# Editing a minibinder against an Alcanivoracaceae porin

The target was a porin family outer membrane protein from Alcanivoracaceae.

Target sequence: MLLTWGGMPAFAAADQISYSHLEAGYQRMTGDGSFDGYFFRGAFQVTDSIYLAAGYDELEDSGVSQEVMTLRAGLAVPLQDGLDAYGELGLVRAEVAASVPGLGTFSEKETGYQLEAGARMAMASRHELRGFLRSVDVDGYDETFLGAQGVLHVAPRVGLLAGVSRLFDASEFLFELGVRVNF

Starting binder: EKLTPEQMKALIRELFDRKLAAAEAADGDEGRRRGRRRRRFLAFFMKSAPEELAKHGSEDDAEAFVDHILGR

The predicted pose of the binder on its target:
Amino acid sequence: MLLTWGGMPAFAAADQISYSHLEAGYQRMTGDGSFDGYFFRGAFQVTDSIYLAAGYDELEDSGVSQEVMTLRAGLAVPLQDGLDAYGELGLVRAEVAASVPGLGTFSEKETGYQLEAGARMAMASRHELRGFLRSVDVDGYDETFLGAQGVLHVAPRVGLLAGVSRLFDASEFLFELGVRVNF
Amino acid sequence: EKLTPEQMKALIRELFDRKLAAAEAADGDEGRRRGRRRRRFLAFFMKSAPEELAKHGSEDDAEAFVDHILGR
């Protein structure tokens, strides 16, 4: 069966879930001072089911900072039209730094891994929703997040992104606000 | 009054634990939340910070470092 609508979906008619995109924005973690910062992420679909992704994010408060870089491979499995289950496995590199007045700058880098599983859904003609569990292990410190993300497309390839995730065993929430560009 | 790297490490751990316990006693749930991420940061820094701080050598240096990690 040949496709009959002839081109890319307009933002009003999108039924597709994007695995090829760039995202950038602002993030803030509550419950531990005023850590905030930026993120930049990209993903590229390699086959119908497999994609690669990379990410960078940072959080900073009062001269103490954390930077995290990831490289991930993902698998997407369609459950029905407009709904995918997915999983990711990733390598993680984290750097923490502190600049202490009079004493200088201290920094350490460590590597680890993350696992993520969840679902993505295309809703109405313009929205993409995502829910997930993510487990991150760096240097023996394990954190698990439950999260959700939404994208509202305001143009054919451009969306506004908002997200929230929560650490298990803590009252810490990470909020995200940004822009997505699909390609 | 210089401290050896081992003395500095022990001092940093004692100061951190004491100040974190005091914050937890004073602030309840907020103090507990503050300590979780800060404890992880300290664990990373303890790989090299005690040796570096021992070059300066004082207990005041250790306290300044700990206070900064705790966001004070």

Every structure and outcome here is a computed prediction, not a laboratory measurement.

## Helix 3 and its neighbours

Trial 1 made F44T/F45Y in helix 3 of the starting binder. F44 had rested against target V96, E110, V138 and D139, and F45 against target V96, A97, A98 and F106. Predicted binding dropped sharply, and the variant could not be placed on the target with confidence. Both edits brought hydroxyls toward a largely nonpolar patch, so either may have been responsible. The start remained the template, meaning the best design so far and the basis for the next trial.

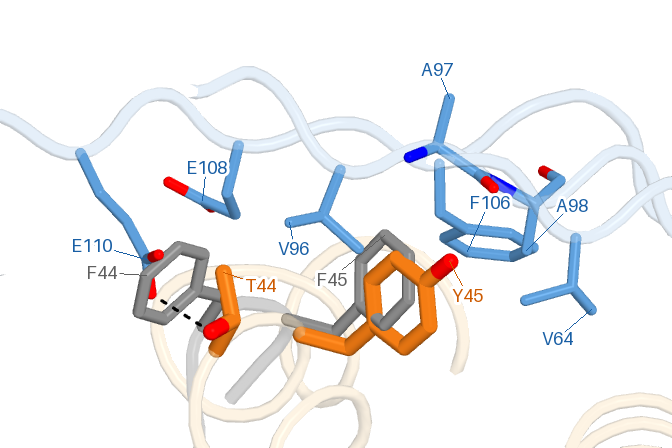
F44T/F45Y near target V96, A98, F106 and E110, with old side chains in gray, new ones in orange and target residues in blue. Only one of the repeated predictions is pictured each time, with dashes for its possible hydrogen bonds; a bond that most other predictions lack is treated as absent in the text.

Trial 2 paired R34Q, at a loop residue that grazed target G31 and D32, with L53G, at a helix 3 residue lying against target L103 and F106. The prediction was strongly unfavorable, with no reliable binding geometry. Glycine was the likelier cause, since it removes a hydrophobic side chain and tends to destabilize helices.

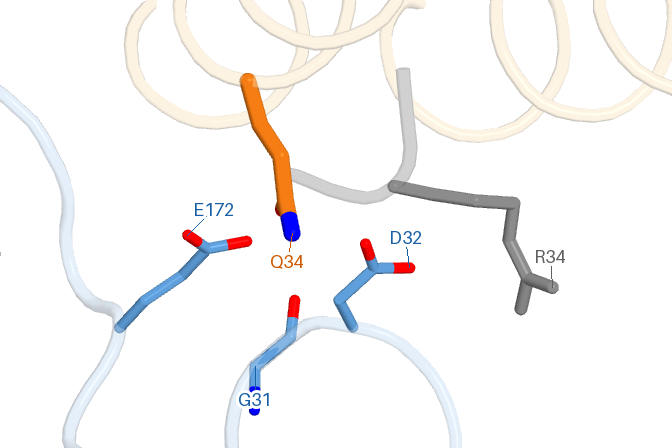
R34Q, laid onto the template's pose, near target G31, D32 and E172.

Trial 3 combined R38Q/F44Y. Binder R38 had formed salt bridges with target D32 and D61 and touched target F35, while F44 had covered target V96 and V138. The binder's modelled hold loosened greatly, leaving its position uncertain. The lost charge, the added hydroxyl or both could have been to blame.

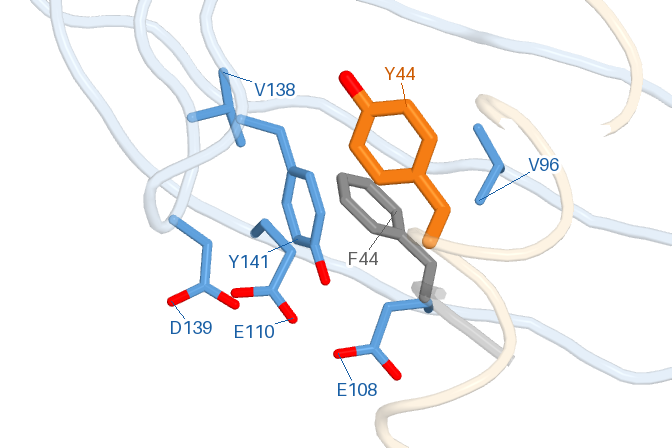
F44Y among target V96, E110, V138 and D139.

## Around target F106 and the acidic patches

Trial 4 introduced S48T/F65Y. Binder S48 had hydrogen-bonded to target E108, and F65, on helix 4, had leaned on target F106. The predicted outcome was a large loss of affinity, without a dependable complex. Threonine's branch may have strained the helix, or tyrosine's hydroxyl may have fitted poorly in nonpolar surroundings.

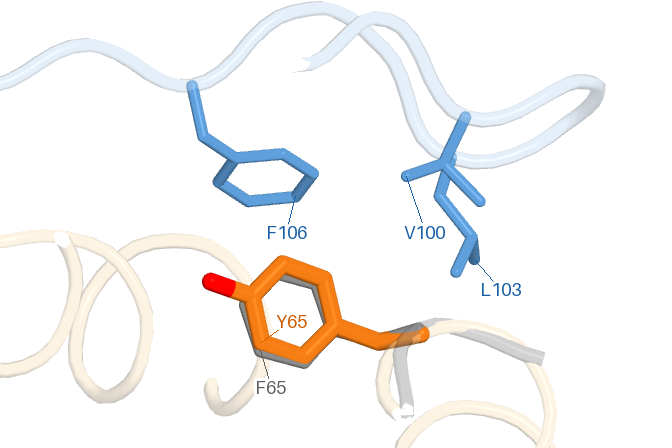
F65Y beside target V100, L103 and F106.

Trial 5 tried F65V alone, replacing that same ring next to target F106. Computed binding fell, and no clear placement emerged. Valine is hydrophobic but was probably too short to fill the ring's space.

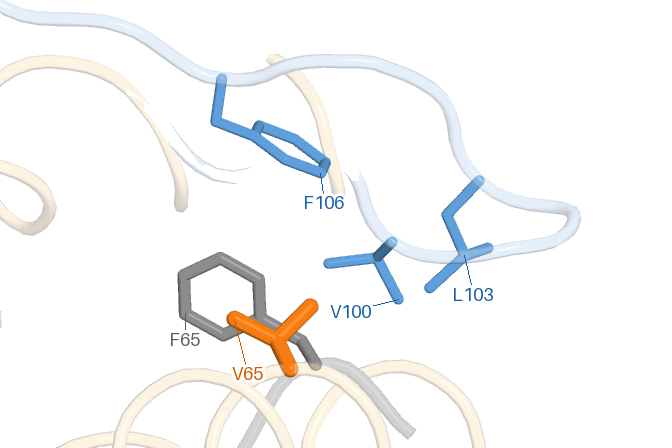
F65V beside target V100, L103 and F106.

Trial 6 evaluated R38S, at the arginine bridging target D32 and D61. The computed verdict was unfavorable. The new contacts were uncertain, but this lone edit suggested that a long, positive side chain mattered between the two carboxylates.

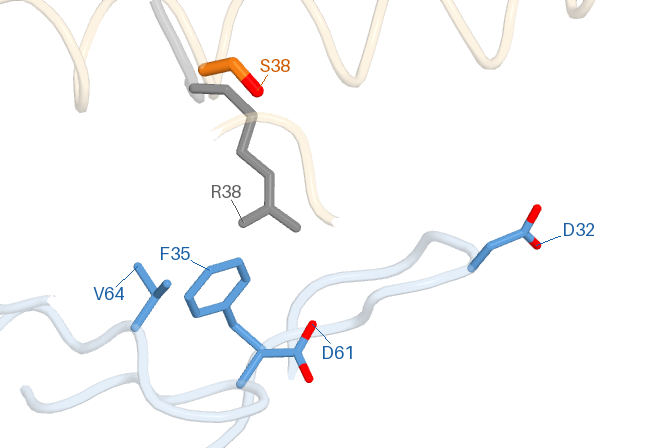
R38S near target D32, F35 and D61.

Trial 7 made A49I, where a small helix 3 side chain had met target F106. With this edit, the predicted grip weakened, and the binder had no well-defined position. A branched isoleucine may have crowded a spot suited to a methyl group.

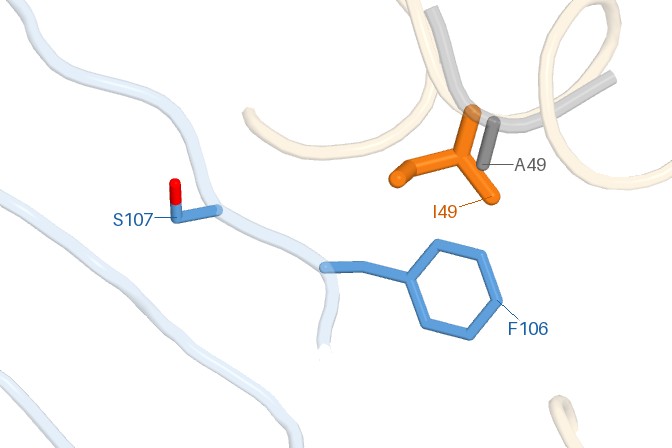
A49I next to target F106 and S107.

## The surface near target Y141 and Q66

Trial 8 brought A43M/F45P. Binder A43 had touched target Y141, and F45 had lain across target V96 to A98 and F106. A steep loss of affinity was predicted, with no trustworthy arrangement of the complex. Proline lacks the backbone hydrogen-bond donor a helix relies on, making it the main suspect, though methionine was not tested separately.

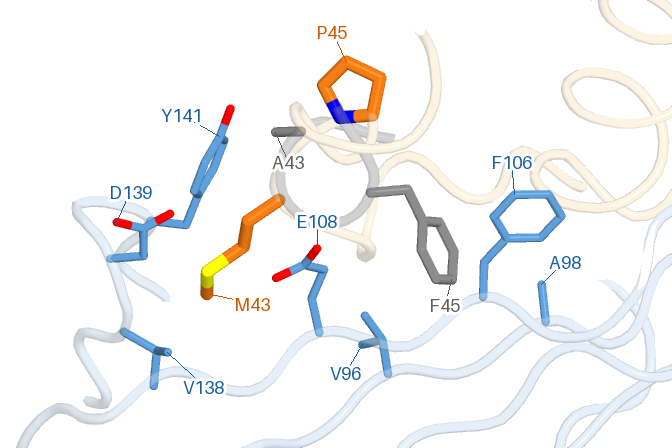
A43M/F45P, laid onto the template's pose, near target V96, F106 and Y141.

Trial 9 tried R40K/L53A. Binder R40 had rested on target Y141 and paired with target E143, while L53 had contacted target L103 and F106. Modelled binding fell a long way, and the interface could not be confidently described. Lysine kept the charge, so the shrunken hydrophobic side chain at position 53 seemed the likelier cost.

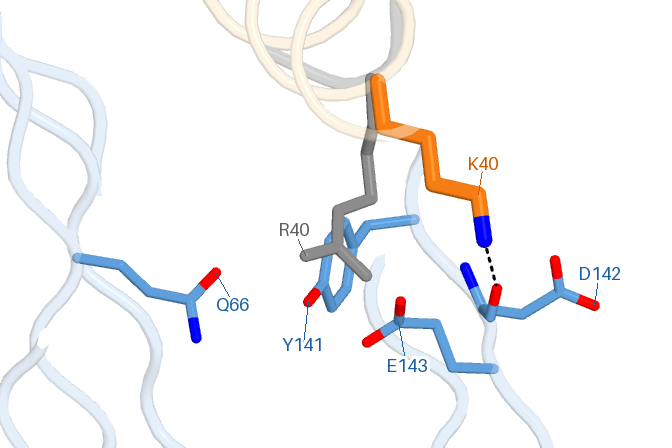
R40K near target Y141, D142 and E143.

Trial 10 tested F41Y, at a helix 3 ring nestled among target F35, V64, Q66 and V96. The prediction was favorable. Y41 kept all those contacts and added a hydrogen bond to target Q66, as did binder R37. The hydroxyl probably helped because it found a polar partner at the edge of a hydrophobic pocket. F41Y was carried into the template.

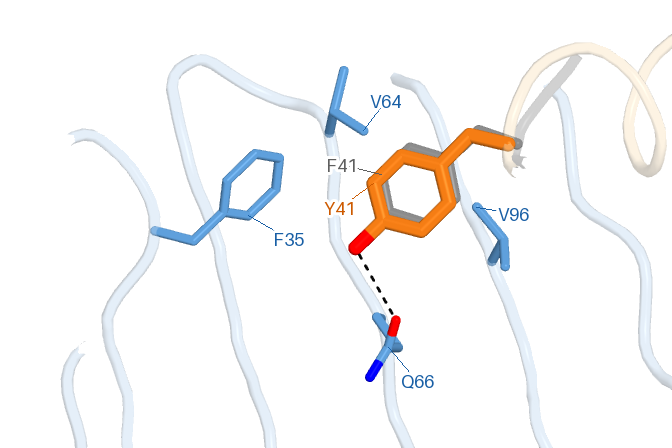
F41Y among target F35, V64, Q66 and V96.

## The ends of helix 3

Trial 11 made L53F, at the leucine beside target L103 and F106. The binder's computed hold loosened. F53 reached both residues and binder F44 gained a contact with target E108, but binder A49 lost target F106 and binder R36 lost target D169. The larger ring may have nudged the helix out of its seat.

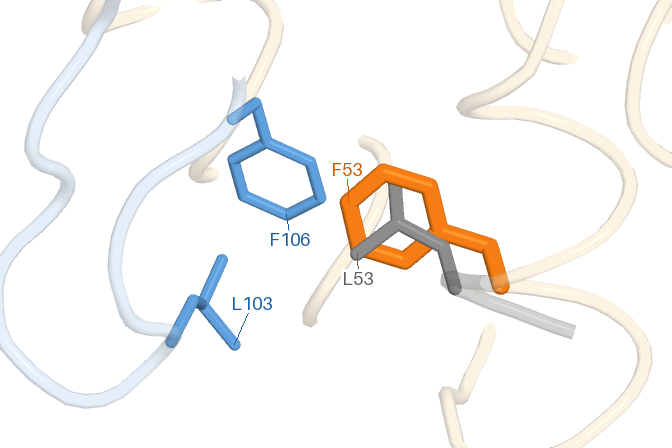
L53F beside target L103 and F106.

Trial 12 combined R38L/E52P, altering the binder's salt bridges to target D32 and D61 and a glutamate lying against target F106. The predicted result was a large loss of affinity. L38 made no consistent contact, and P52 only brushed target F106. Binder R34 picked up a salt bridge to target D61, but binder R37 lost its bonds to target Q66 and E143. Both a disrupted polar network and a proline-distorted helix were plausible causes.

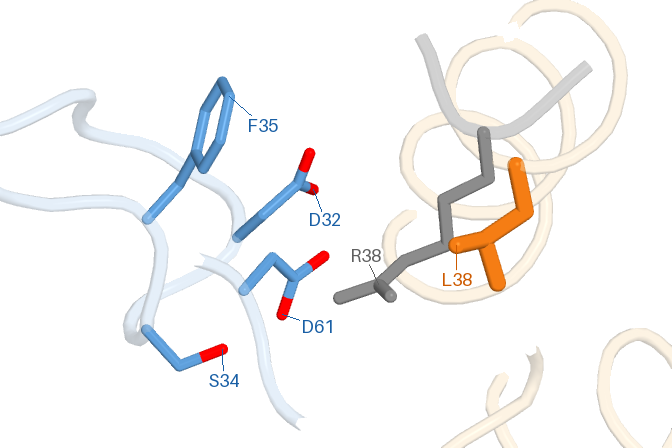
R38L near target D32, F35 and D61.

## The target strand from V96 to V100

Trial 13 tried F44M/H68V. In the template, F44 touched target V96, E110 and V138, while H68, on helix 4, hydrogen-bonded to the backbone of target S62 and S99 and touched S99 and V100. Predicted binding rose. M44 lay against target V96, E108 and E110, and V68 against target G63 and V100. Binder R37 also gained target F35, and binder F45 gained target S107. A flexible methionine and a compact valine may have let the surfaces settle together despite the lost hydrogen bonds. Both joined the template, their separate contributions unknown.

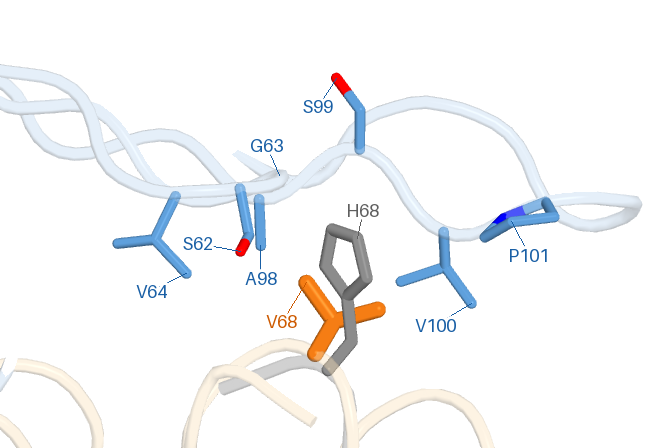
H68V near target S62, G63, S99 and V100.

Trial 14 evaluated L53K/A64M. Binder L53 had rested on target F106, and A64, on helix 4, had scarcely reached target V100. The computed effect was strongly unfavorable, with no convincing placement. A charge beside the target's aromatic ring was probably costly, although methionine's bulk could also have interfered.

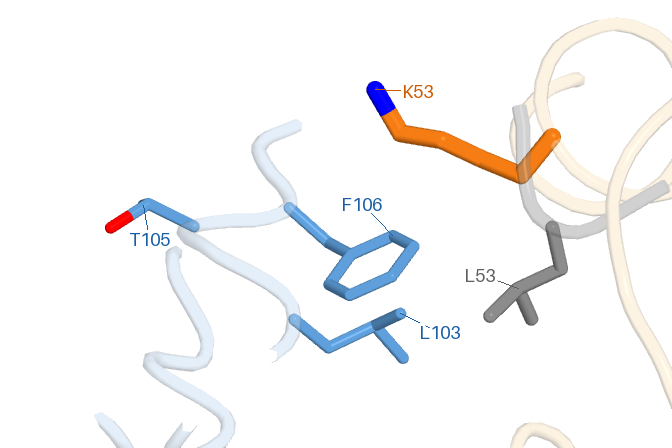
L53K near target L103, T105 and F106.

## Between target D32 and E143

Trial 15 made R34Y, at the binder loop residue skimming target G31 and D32. The modelled hold was essentially unchanged. Y34 only grazed target D32, and binder R36 gained a backbone hydrogen bond to that aspartate. The position seemed too peripheral to matter much, and the template kept R34.

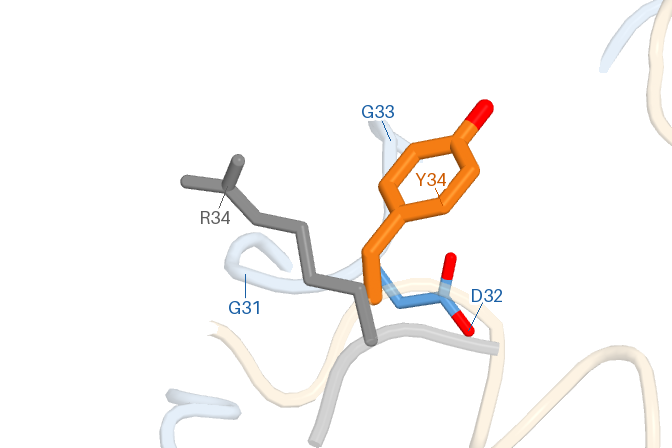
R34Y beside target G31, D32 and G33.

Trial 16 introduced R37Q/E52D. Binder R37 had formed salt bridges with target E143 and E172, hydrogen-bonded to target Q66 and touched target M29 and F35; binder E52 had contacted target F106. Affinity was predicted to decline. Q37 kept only the hydrogen bond, and binder R38 lost its salt bridge to target D32. Since D52 still reached target F106, losing arginine's charge and length was the likelier explanation.

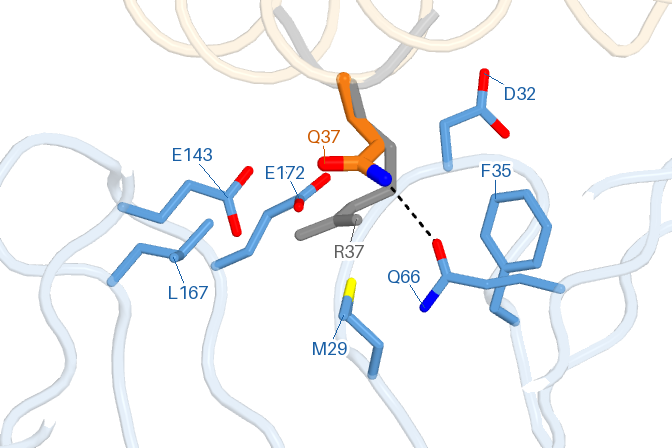
R37Q among target M29, F35, Q66, E143 and E172.

Trial 17 tried R40K/A64D. Binder R40 had touched target Y141 and paired with target E143, while A64 sat at the fringe of target V100. Computed binding held about steady, so the template stayed as it was. K40 touched target Y141 and D169 and hydrogen-bonded to the backbone of target D142, while D64 remained marginal. The new contacts may have offset the salt bridges to target E143 lost from binder positions 37 and 40. This tolerance of lysine also pointed toward L53A as the trouble in trial 9.

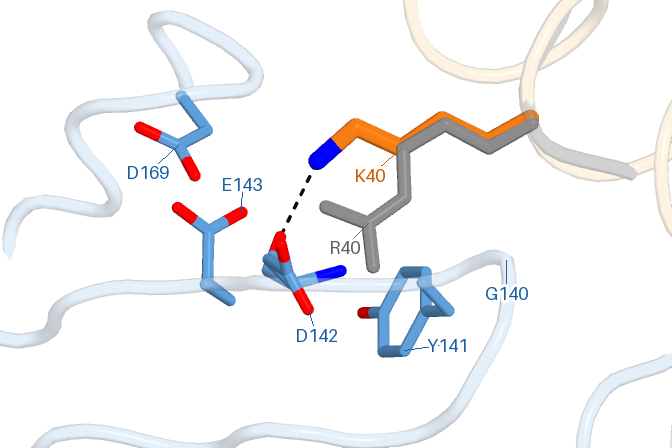
R40K near target Y141, D142, E143 and D169.

Trial 18 evaluated R40F/F45L, replacing the same arginine and the ring that spanned target V96 to A98, F106 and S107. The prediction was favorable. F40 gave up the salt bridge and settled against target V96, V138 and Y141, while L45 kept target V96, F106 and S107. Binder R36 gained a salt bridge and a hydrogen bond with target D142, and binder R38 a hydrogen bond to the backbone of target D32. The new ring may have covered nonpolar surface that binder F44 once occupied, though neither edit was isolated. Both were kept.

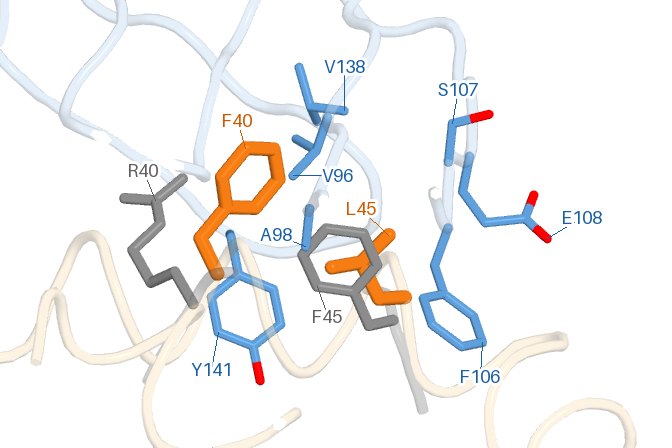
R40F/F45L near target V96, F106, S107, V138 and Y141.

## The whole interface

The best design carried R40F/F41Y/F44M/F45L/H68V. It was predicted to bind far better than the start, with a confidently modelled interface.

Final binder: EKLTPEQMKALIRELFDRKLAAAEAADGDEGRRRGRRRRFYLAMLMKSAPEELAKHGSEDDAEAFVDVILGR

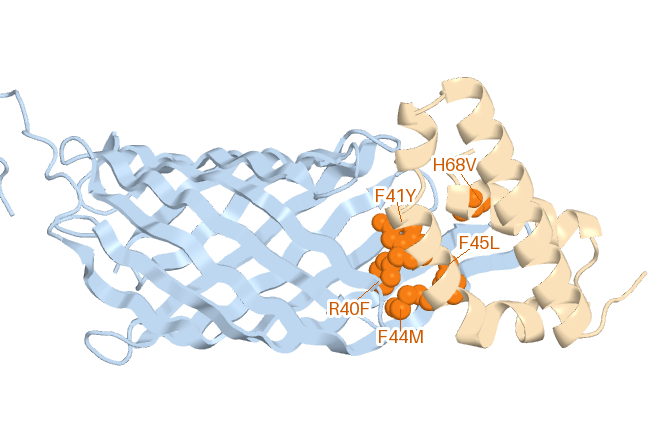
The final complex, with the target in pale blue, the binder in pale orange and side chains that differ from the start as orange spheres.

The predictions favored a hydrophobic face on helix 3 over target V96, F106, V138 and Y141, supplied by binder F40, M44 and L45. Beside them, tyrosine at binder position 41 offered both a ring and a hydrogen bond to target Q66. Around target F106, size appeared to matter: the binder did best with a small A49, a medium aliphatic L53 and an aromatic F65, with a compact V68 near target V100.

At the acidic edge, the predictions favored long, positive side chains, with binder R37 facing target E143 and E172 and binder R38 facing target D32 and D61. They argued against neutralizing those arginines, enlarging A49, shrinking F65 or exchanging L53 for something smaller, bulkier or charged. Prolines in helix 3 and hydroxyls at binder positions 44, 45 and 65 also looked best avoided, though that evidence came only from paired edits.